Client: The target is a DNA gyrase inhibitor from Burkholderiaceae: MTMREVVIRYVEPIEVLSVDHVGPYMQISKAFDALFGWLAQHNLLAAEMRMIGIFFDDPDVVDENALRSKAGVSLPHPLQVAVTVSPPVSVAHVKGGEYAVLRHKGPYSDLPAAYEWLYGTWLVQSGREAADAPVLEEYLNSPKETAPADLVTEICLPLV

The starting minibinder is: MSKEALEAIARIIRRHPRDEEKRKEKFREFLKEYGDPEKLGRAFWIIDGAYSYALEENGEPPKSIVVDGIELVMSA

The predicted pose of the binder on its target:
């Protein structure tokens, strides 16, 4: 039995430096590596960067080879204001407002079950409504060295 | 993030340029002695990711990677 806890949190609208990914959501890591490579070339790497995935499509509705997502970083503090982007990097806009935040510990392959519970149980019981905006995932630890069972992901569902 | 911690991560990465699994193994050993695995893990992720991307794109490792304005020697 998995214990799940959701907190509602206000998120400021922010701009995220991103690389587009089209295809299976589980393959977004190549987009993150390309983003880090671009940031390195432009001397923009910061140890305190936040790693954020932005997910636009419902995998139950859209064919997996057409799923749209973005691998993104939020740079610490005001550095984002002065950044000029070039391909493959663009600026993505995260909608400000309230988000339902579910902290998930476990393999990324278990995330579909977390989403099923979030939409099918928590959202229904909450009386809240999901906004028409993309879902965010923030990756709190690194998939490069962390055992799958110890990965920590915050799923952020925008609310009306 | 301290310069010393970033340089330690860089040393792990450059010592095993074509062996990603060994880089991960040595980084895990390094983490056992340090107190903030989430911050260090994210730093490893971004440096290793940039390193790996450059290696794939150019066929050879980058000479340096700059993080927080600190030049990390990645050659040799």
């Amino acid at each position: 039995m998995t214990m799940r806890e959701v907190v509602i949190r206000y998120v400021e609208p922010i701009e995220v430096l991103s690389v587009d990914h089209v295809g299976p959501y589980m393959q977004i890591s190549k987009a993150f590596d390309a983003l880090f490579g671009w940031l390195a070339q432009h001397n923009l790497l910061a140890a305190e960067m936040r790693m954020i995935g932005i997910f636009f499509d419902d995998p139950d509705v859209v064919d997996e080879n057409a799923l749209r997502s973005k691998a993104g970083v939020s740079l610490p503090h005001p550095l984002q204001v002065a950044v000029t982007v070039s391909p493959p990097v663009s600026v993505a806009h995260v909608k400000g407002g309230e988000y339902a935040v579910l902290r998930h510990k476990g393999p990324y392959s278990d995330l579909p079950a977390a989403y099923e519970w979030l939409y099918g149980t928590w959202l229904v019981q909450s009386g809240r409504e999901a906004a028409d905006a993309p879902v965010l995932e923030e990756y709190l630890n690194s998939p490069k060295e962390t055992a799958p069972a110890d990965l920590v992901t915050e799923i952020c569902l925008p609310l009306v | 993030m301290s310069k010393e911690a970033l340089e330690a991560i860089a040393r792990i990465i450059r010592r095993h340029p074509r062996d990603e699994e060994k880089r991960k193994e040595k980084f895990r050993e390094f983490l056992k002695e340090y107190g903030d695995p989430e911050k260090l893990g994210r730093a490893f992720w971004i440096i290793d990711g940039a390193y790996s991307y450059a290696l794939e794109e150019n066929g050879e490792p980058p000479k340096s990677i700059v993080v927080d304005g600190i030049e990390l020697v990645m050659s040799a």

Consultant: All structures and binding outcomes here are computational estimates, and none has been measured.

Client: Should the design with binder swaps A50→V and V67→T bind the target worse than the starting design?

Consultant: Yes, it is predicted to bind far worse. The larger V50 reaches beyond target F36 to A40 and L45, while T67 keeps target L45 but loses A46 and A47. Binder E20 also loses its salt bridge to target K144. Crowding at 50 or added polarity at 67 could be responsible. The starting design remains the running best.

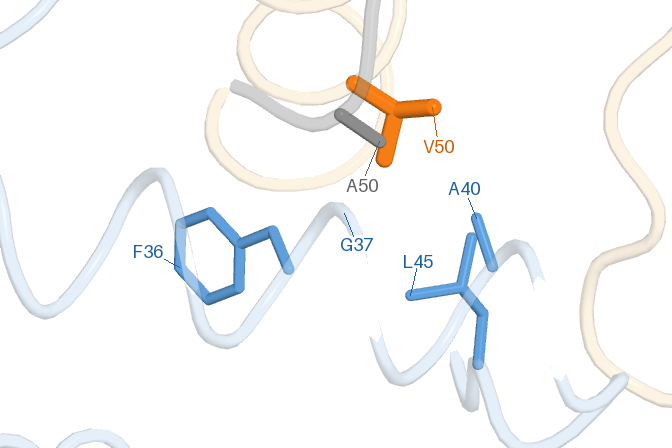
Binder A50→V near target F36, G37, A40 and L45, with the old side chain gray, the new one orange and target residues blue. Throughout, dashed lines are the polar contacts of just the one model drawn; only those that persist from model to model count as bonds in the text.

Client: Is the effect of binder K39→E on affinity positive, negative or null?

Consultant: Positive, in the prediction. K39 forms a salt bridge with target E48, whereas E39 has no lasting contact with the target, so the contacts do not explain the gain. A modelled salt bridge is evidently not always worth preserving. The swap is carried forward.

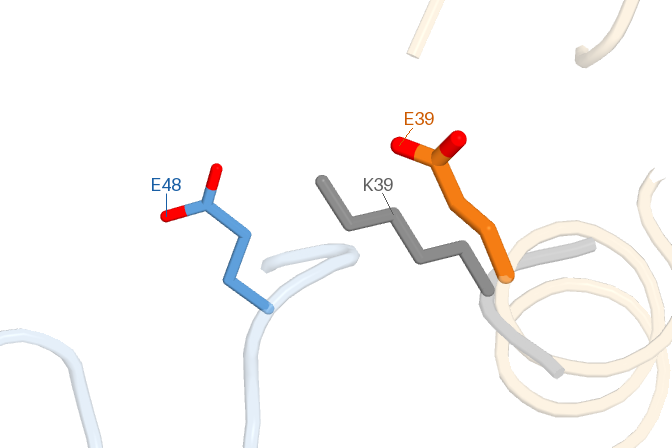
Binder K39→E beside target E48.

Client: Would a binder with F27→V and I46→L bind less well than the running best?

Consultant: No, it is expected to bind better. V27 rests against target E145, as the phenylalanine does. L46 keeps the hydrophobic contacts with target F36, L45 and M51 but drops M49, and binder E20 loses its salt bridge. Nothing there clearly accounts for the improvement. Both swaps join the running best.

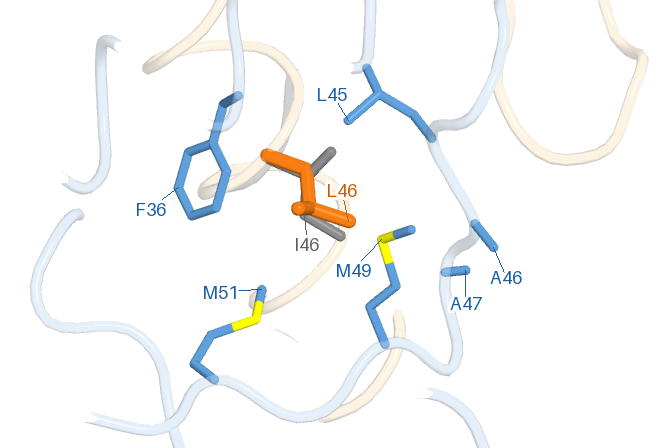
Binder I46→L among target F36, L45, M49 and M51.

Client: In what direction, if any, would binder R42→E move binding?

Consultant: Sharply downward, by prediction. R42 only grazes target A47, M51, L140 and S142, and the glutamate's contacts are similarly light. The site may dislike a negative charge or prefer a longer side chain, but the contacts do not settle it. R42 stays.

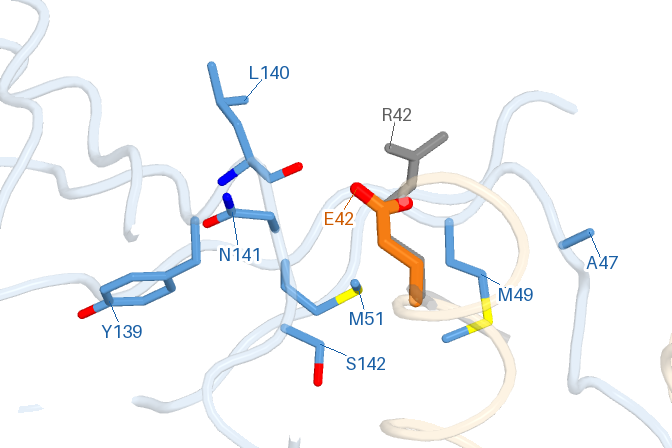
Binder R42→E near target A47, M51, L140 and S142.

Client: Does binder R28→H make the association less stable?

Consultant: No, computed stability is about the same. Histidine keeps the hydrogen bond to the backbone of target E145 and gives up arginine's packing against that residue, which suggests the packing adds little. The running best keeps R28.

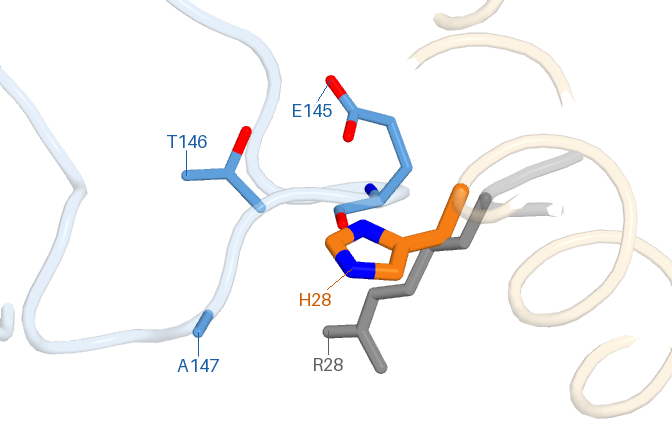
Binder R28→H beside target E145, T146 and A147.

Client: Does the design with binder L46→I bind more tightly than the running best?

Consultant: No, about as tightly in the model. Both isomers sit against target F36, L45 and M51, and isoleucine adds M49. Since undoing this earlier swap costs nothing evident, its partner F27→V is the likelier source of that design's gain. L46 stays.

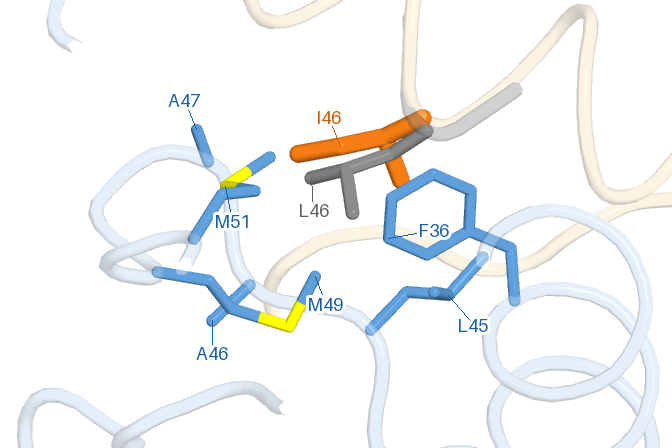
Binder L46→I among target F36, L45, M49 and M51.

Client: Should a binder with R28→L, Y53→F and V67→F bind worse than the running best?

Consultant: Yes, the prediction is worse, so none is kept. L28 still touches target E145 but cannot hydrogen-bond to its backbone as arginine does. F53 lacks tyrosine's hydroxyl yet still covers target D33, A34 and G37, and F67 retains valine's partners, target L45, A46 and A47. The loss cannot be assigned to any one swap.

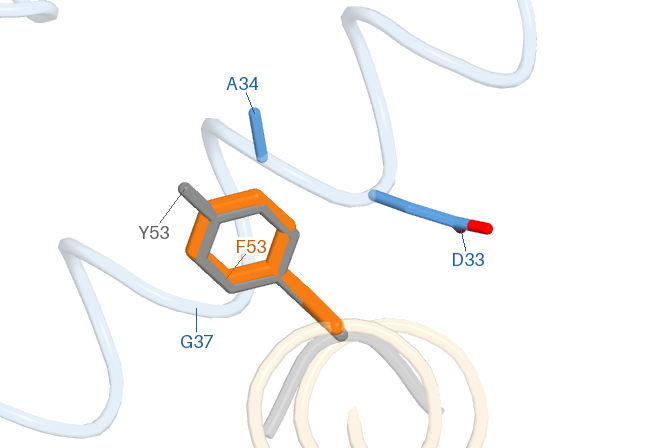
Binder Y53→F against target D33, A34 and G37.

Client: Is the effect of binder Y53→S positive, negative or null?

Consultant: Strongly negative for predicted affinity. The tyrosine ring lies on the target helix at D33, A34 and G37, which serine hardly reaches. Alanine and glycine leave a shallow surface on a helix, and it probably takes a broad side chain to cover it. Y53 is retained.

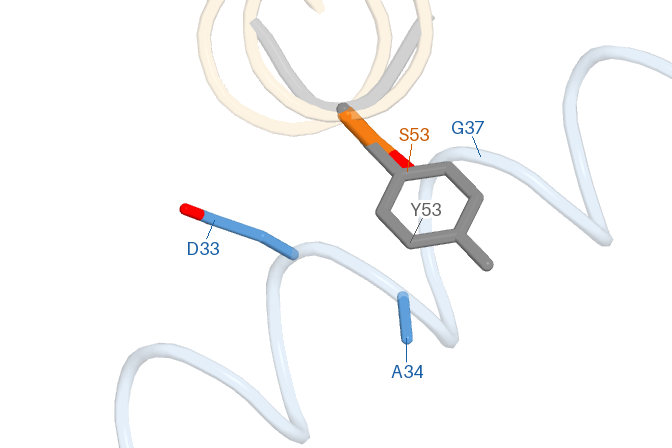
Binder Y53→S against target D33, A34 and G37.

Client: Would a binder with K24→T, F44→Y and W45→Y bind less well?

Consultant: Yes, far less well, as modelled. Binder position 24 shifts from target K144 to E145, while Y44 keeps K144 and loses E145. Y45 holds most of tryptophan's partners, including target F36 and M51, but misses Y139. The smaller ring may fill that site less completely, though the other swaps could share the blame. All are set aside.

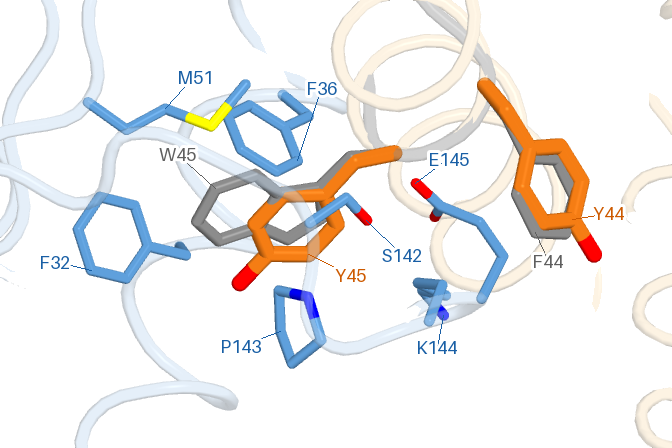
Binder W45→Y and F44→Y near target F36, M51, K144 and E145.

Client: Which way, if at all, would binder I65→A move binding?

Consultant: Steeply downward, according to the prediction. I65, on a binder strand, only brushes target A40 and L45, and the alanine design cannot be placed reliably on the target. Isoleucine may support the binder's own fold and hold the strand in position, but that is an inference. I65 stays.

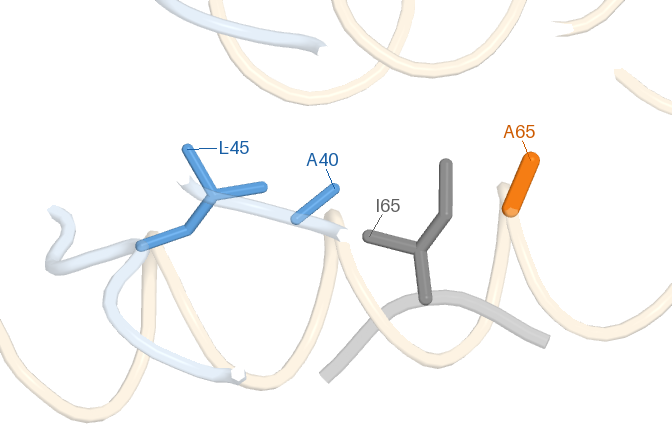
Binder I65→A, laid onto the earlier design's pose, near target A40 and L45.

Client: Do binder R42→K, G49→S and N58→L make the association less stable?

Consultant: No, predicted stability is about the same. K42 stays positive, leans on target M51 and hydrogen-bonds to the backbone of M49. S49 adds a hydrogen bond to target D33, and L58 newly grazes target Q41. Meanwhile binder K24 and A50 lose their packing on target K144 and F36, respectively. Gains and losses may cancel, and the running best is unchanged.

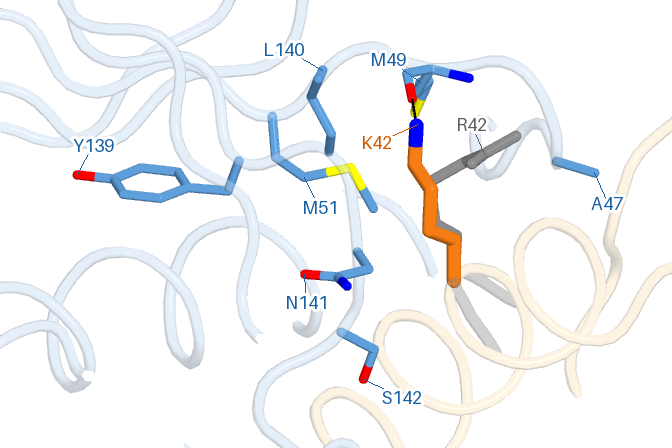
Binder R42→K near target M49, M51, L140 and S142.

Client: Does a binder with R28→E and L46→R bind more tightly than the running best?

Consultant: No, it is predicted to bind much less tightly. E28 loses the hydrogen bond to target E145 and brings a like charge toward it. R46 finds the backbone of target A47 and M49, but puts a charge beside hydrophobic F36 and M51. Either swap could hurt, and neither is kept.

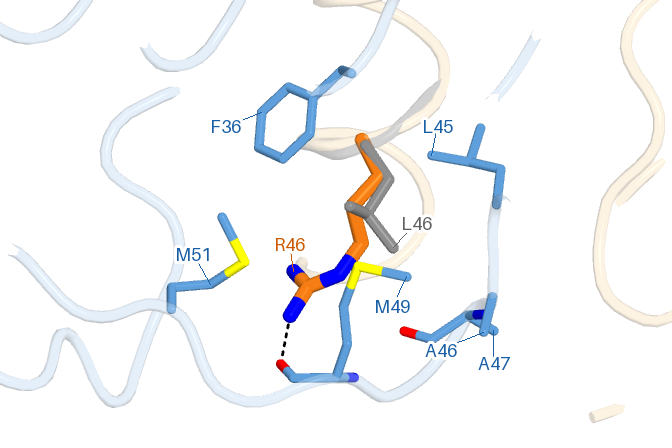
Binder L46→R among target F36, A47, M49 and M51.

Client: Is the effect of binder D48→E on affinity positive, negative or null?

Consultant: Null, as computed. Both acids lie against target K144 and form a salt bridge with it, the flexible lysine presumably accommodating the extra length. The running best keeps D48.

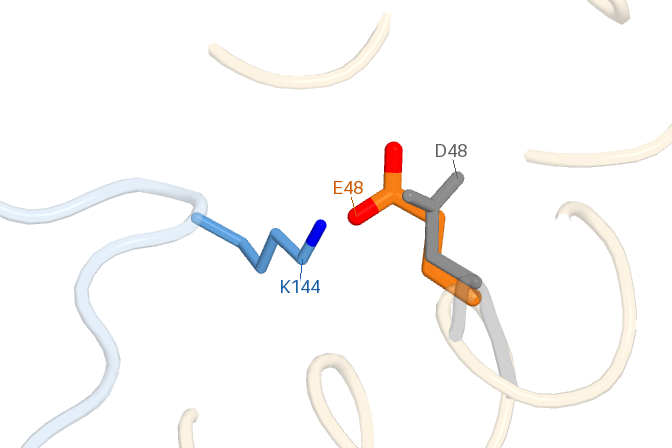
Binder D48→E beside target K144.

Client: And is the effect of binder W45→L with L46→V positive, negative or null?

Consultant: Negative, by a wide predicted margin. In the running best, W45 spans target F36, M51, Y139 and the loop from S142 to K144, with binder L46 packed alongside. The new design has no dependable placement, so its contacts cannot be read. Lost hydrophobic bulk is a plausible cause, and both swaps are dropped.

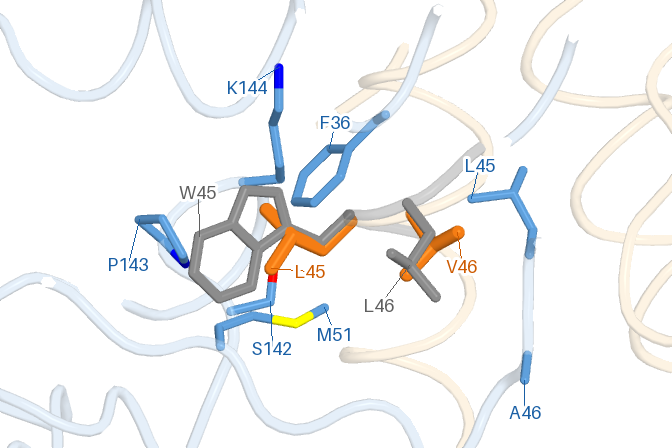
Binder W45→L and L46→V, laid onto the earlier design's pose, near target F36, L45, M51 and K144.

Client: Would binder L46→R alone bind less well than the running best?

Consultant: Yes, it is expected to bind far less well, so this swap is damaging even without R28→E. Arginine keeps leucine's partners, target F36, L45 and M51, and adds M49 plus hydrogen bonds to the backbone of target A46 and A47. Those extra contacts probably cannot repay the cost of pulling a charge out of water into a hydrophobic patch. L46 stays.

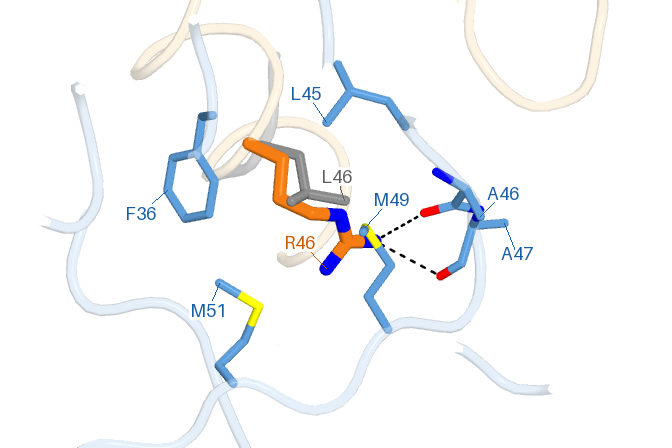
Binder L46→R among target F36, L45, A46, A47 and M51.

Client: In what direction, if any, would binder K24→N, Y51→F and E57→Q move binding?

Consultant: Upward, in the prediction. N24 still lies against target K144 and now hydrogen-bonds to its backbone, while removing a positive charge from beside that lysine. Binder E20 regains its salt bridge to K144, and binder L46 reaches target M49. Positions 51 and 57 have no persistent target contact before or after. N24 offers the most visible explanation, but its effect is not isolated. All three swaps enter the running best.

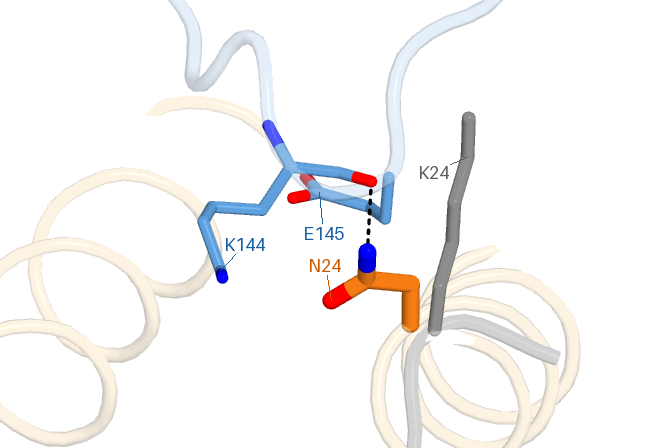
Binder K24→N beside target K144 and E145.

Client: On this running best, do binder W45→L and L46→V make the association less stable?

Consultant: Yes, the modelled association becomes much less stable. Leucine at binder position 45 keeps target M51, S142 and K144 but loses P143 and the aromatic F32, F36 and Y139. V46 no longer reaches target M51. This supports the idea that smaller side chains underfill the site, without separating the two swaps. Neither is adopted.

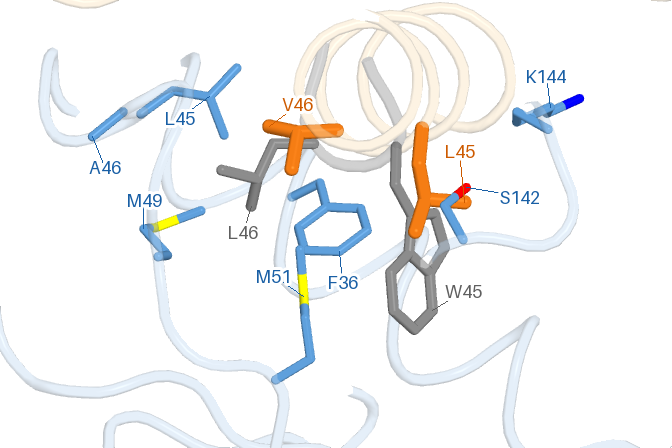
Binder W45→L and L46→V near target F36, M49, M51, S142 and K144.

Client: Does a binder with E20→R, G41→A and L46→F bind more tightly than the running best?

Consultant: No, about as tightly, by prediction. R20 trades the salt bridge with target K144 for one with D33, while sitting near the lysine's like charge. A41 loses glycine's backbone hydrogen bond to target S142. F46 keeps leucine's partners and adds target A46 and A47, so the patch appears to have room for a ring. The running best stands.

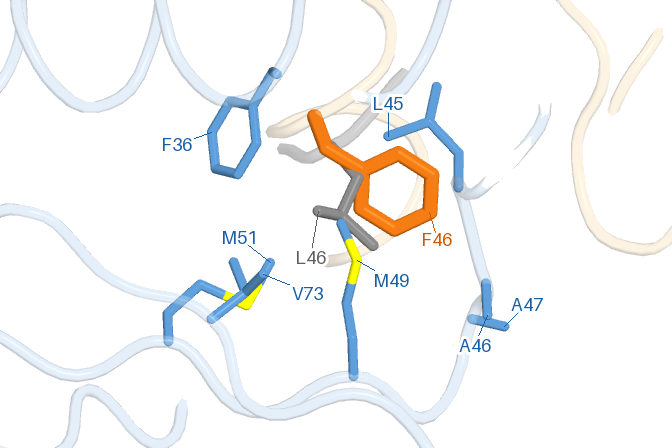
Binder L46→F among target F36, L45, A46, A47, M49 and M51.

Client: Should a binder with E20→K and E38→I bind worse than the running best?

Consultant: No, it is predicted to bind about the same. K20 gives up the salt bridge to target K144 and finds no regular partner. E38 skims target L140, N141 and V152, and I38 skims only L140. The bridge seems dispensable, unless I38 compensates for it. Neither swap is carried forward.

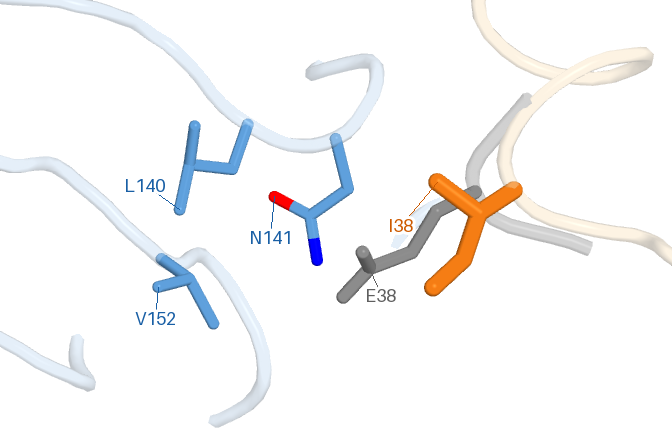
Binder E38→I near target L140, N141 and V152.

Client: Which design is best overall?

Consultant: The one carrying K24→N, F27→V, K39→E, I46→L, Y51→F and E57→Q. It is predicted to bind far better than the start, with a confidently modelled interface. Its sequence is: MSKEALEAIARIIRRHPRDEEKRNEKVREFLKEYGDPEELGRAFWLIDGAFSYALEQNGEPPKSIVVDGIELVMSA

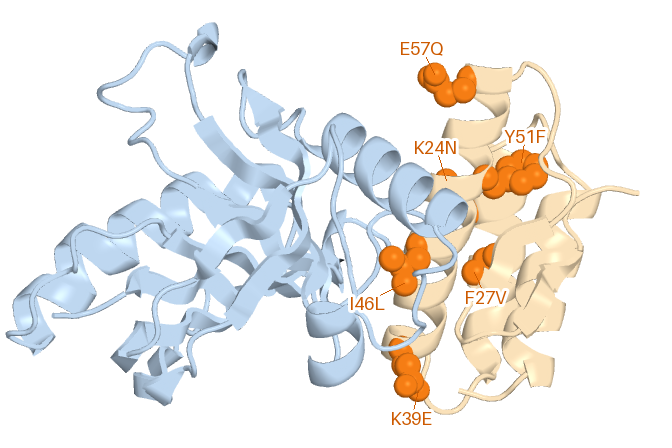
The whole final complex, with the target pale blue, the binder pale orange and side chains that differ from the start as orange spheres.

Client: What does this target want from a binder?

Consultant: The predictions favor a helix that sets large hydrophobic side chains against target F36 and M51. Tryptophan is preferred at binder position 45, where it also reaches target F32, Y139 and the loop through K144. Binder position 46 suits leucine or isoleucine, and apparently phenylalanine, while tyrosine at 53 covers the target helix around G37. On the binder strand, they favor keeping I65, with V67 and D68 lying along target L45 to A47.

Around that core, they favor either acid at binder position 48 to pair with target K144, and arginine, or possibly lysine, at 42. The best design also has binder N24 against target K144 and V27 against target E145, each introduced alongside other swaps, and glutamate is favored over lysine at 39 for reasons the contacts leave open.

The swaps to avoid, on these predictions, are arginine at binder position 46, glutamate at 42, and small side chains at 53 or 65. Shrinking 45 and 46 together also fares badly, as does pairing A50→V with V67→T. Keeping the hydrophobic center filled and uncharged appears to matter more than adding hydrogen bonds or preserving salt bridges at the rim.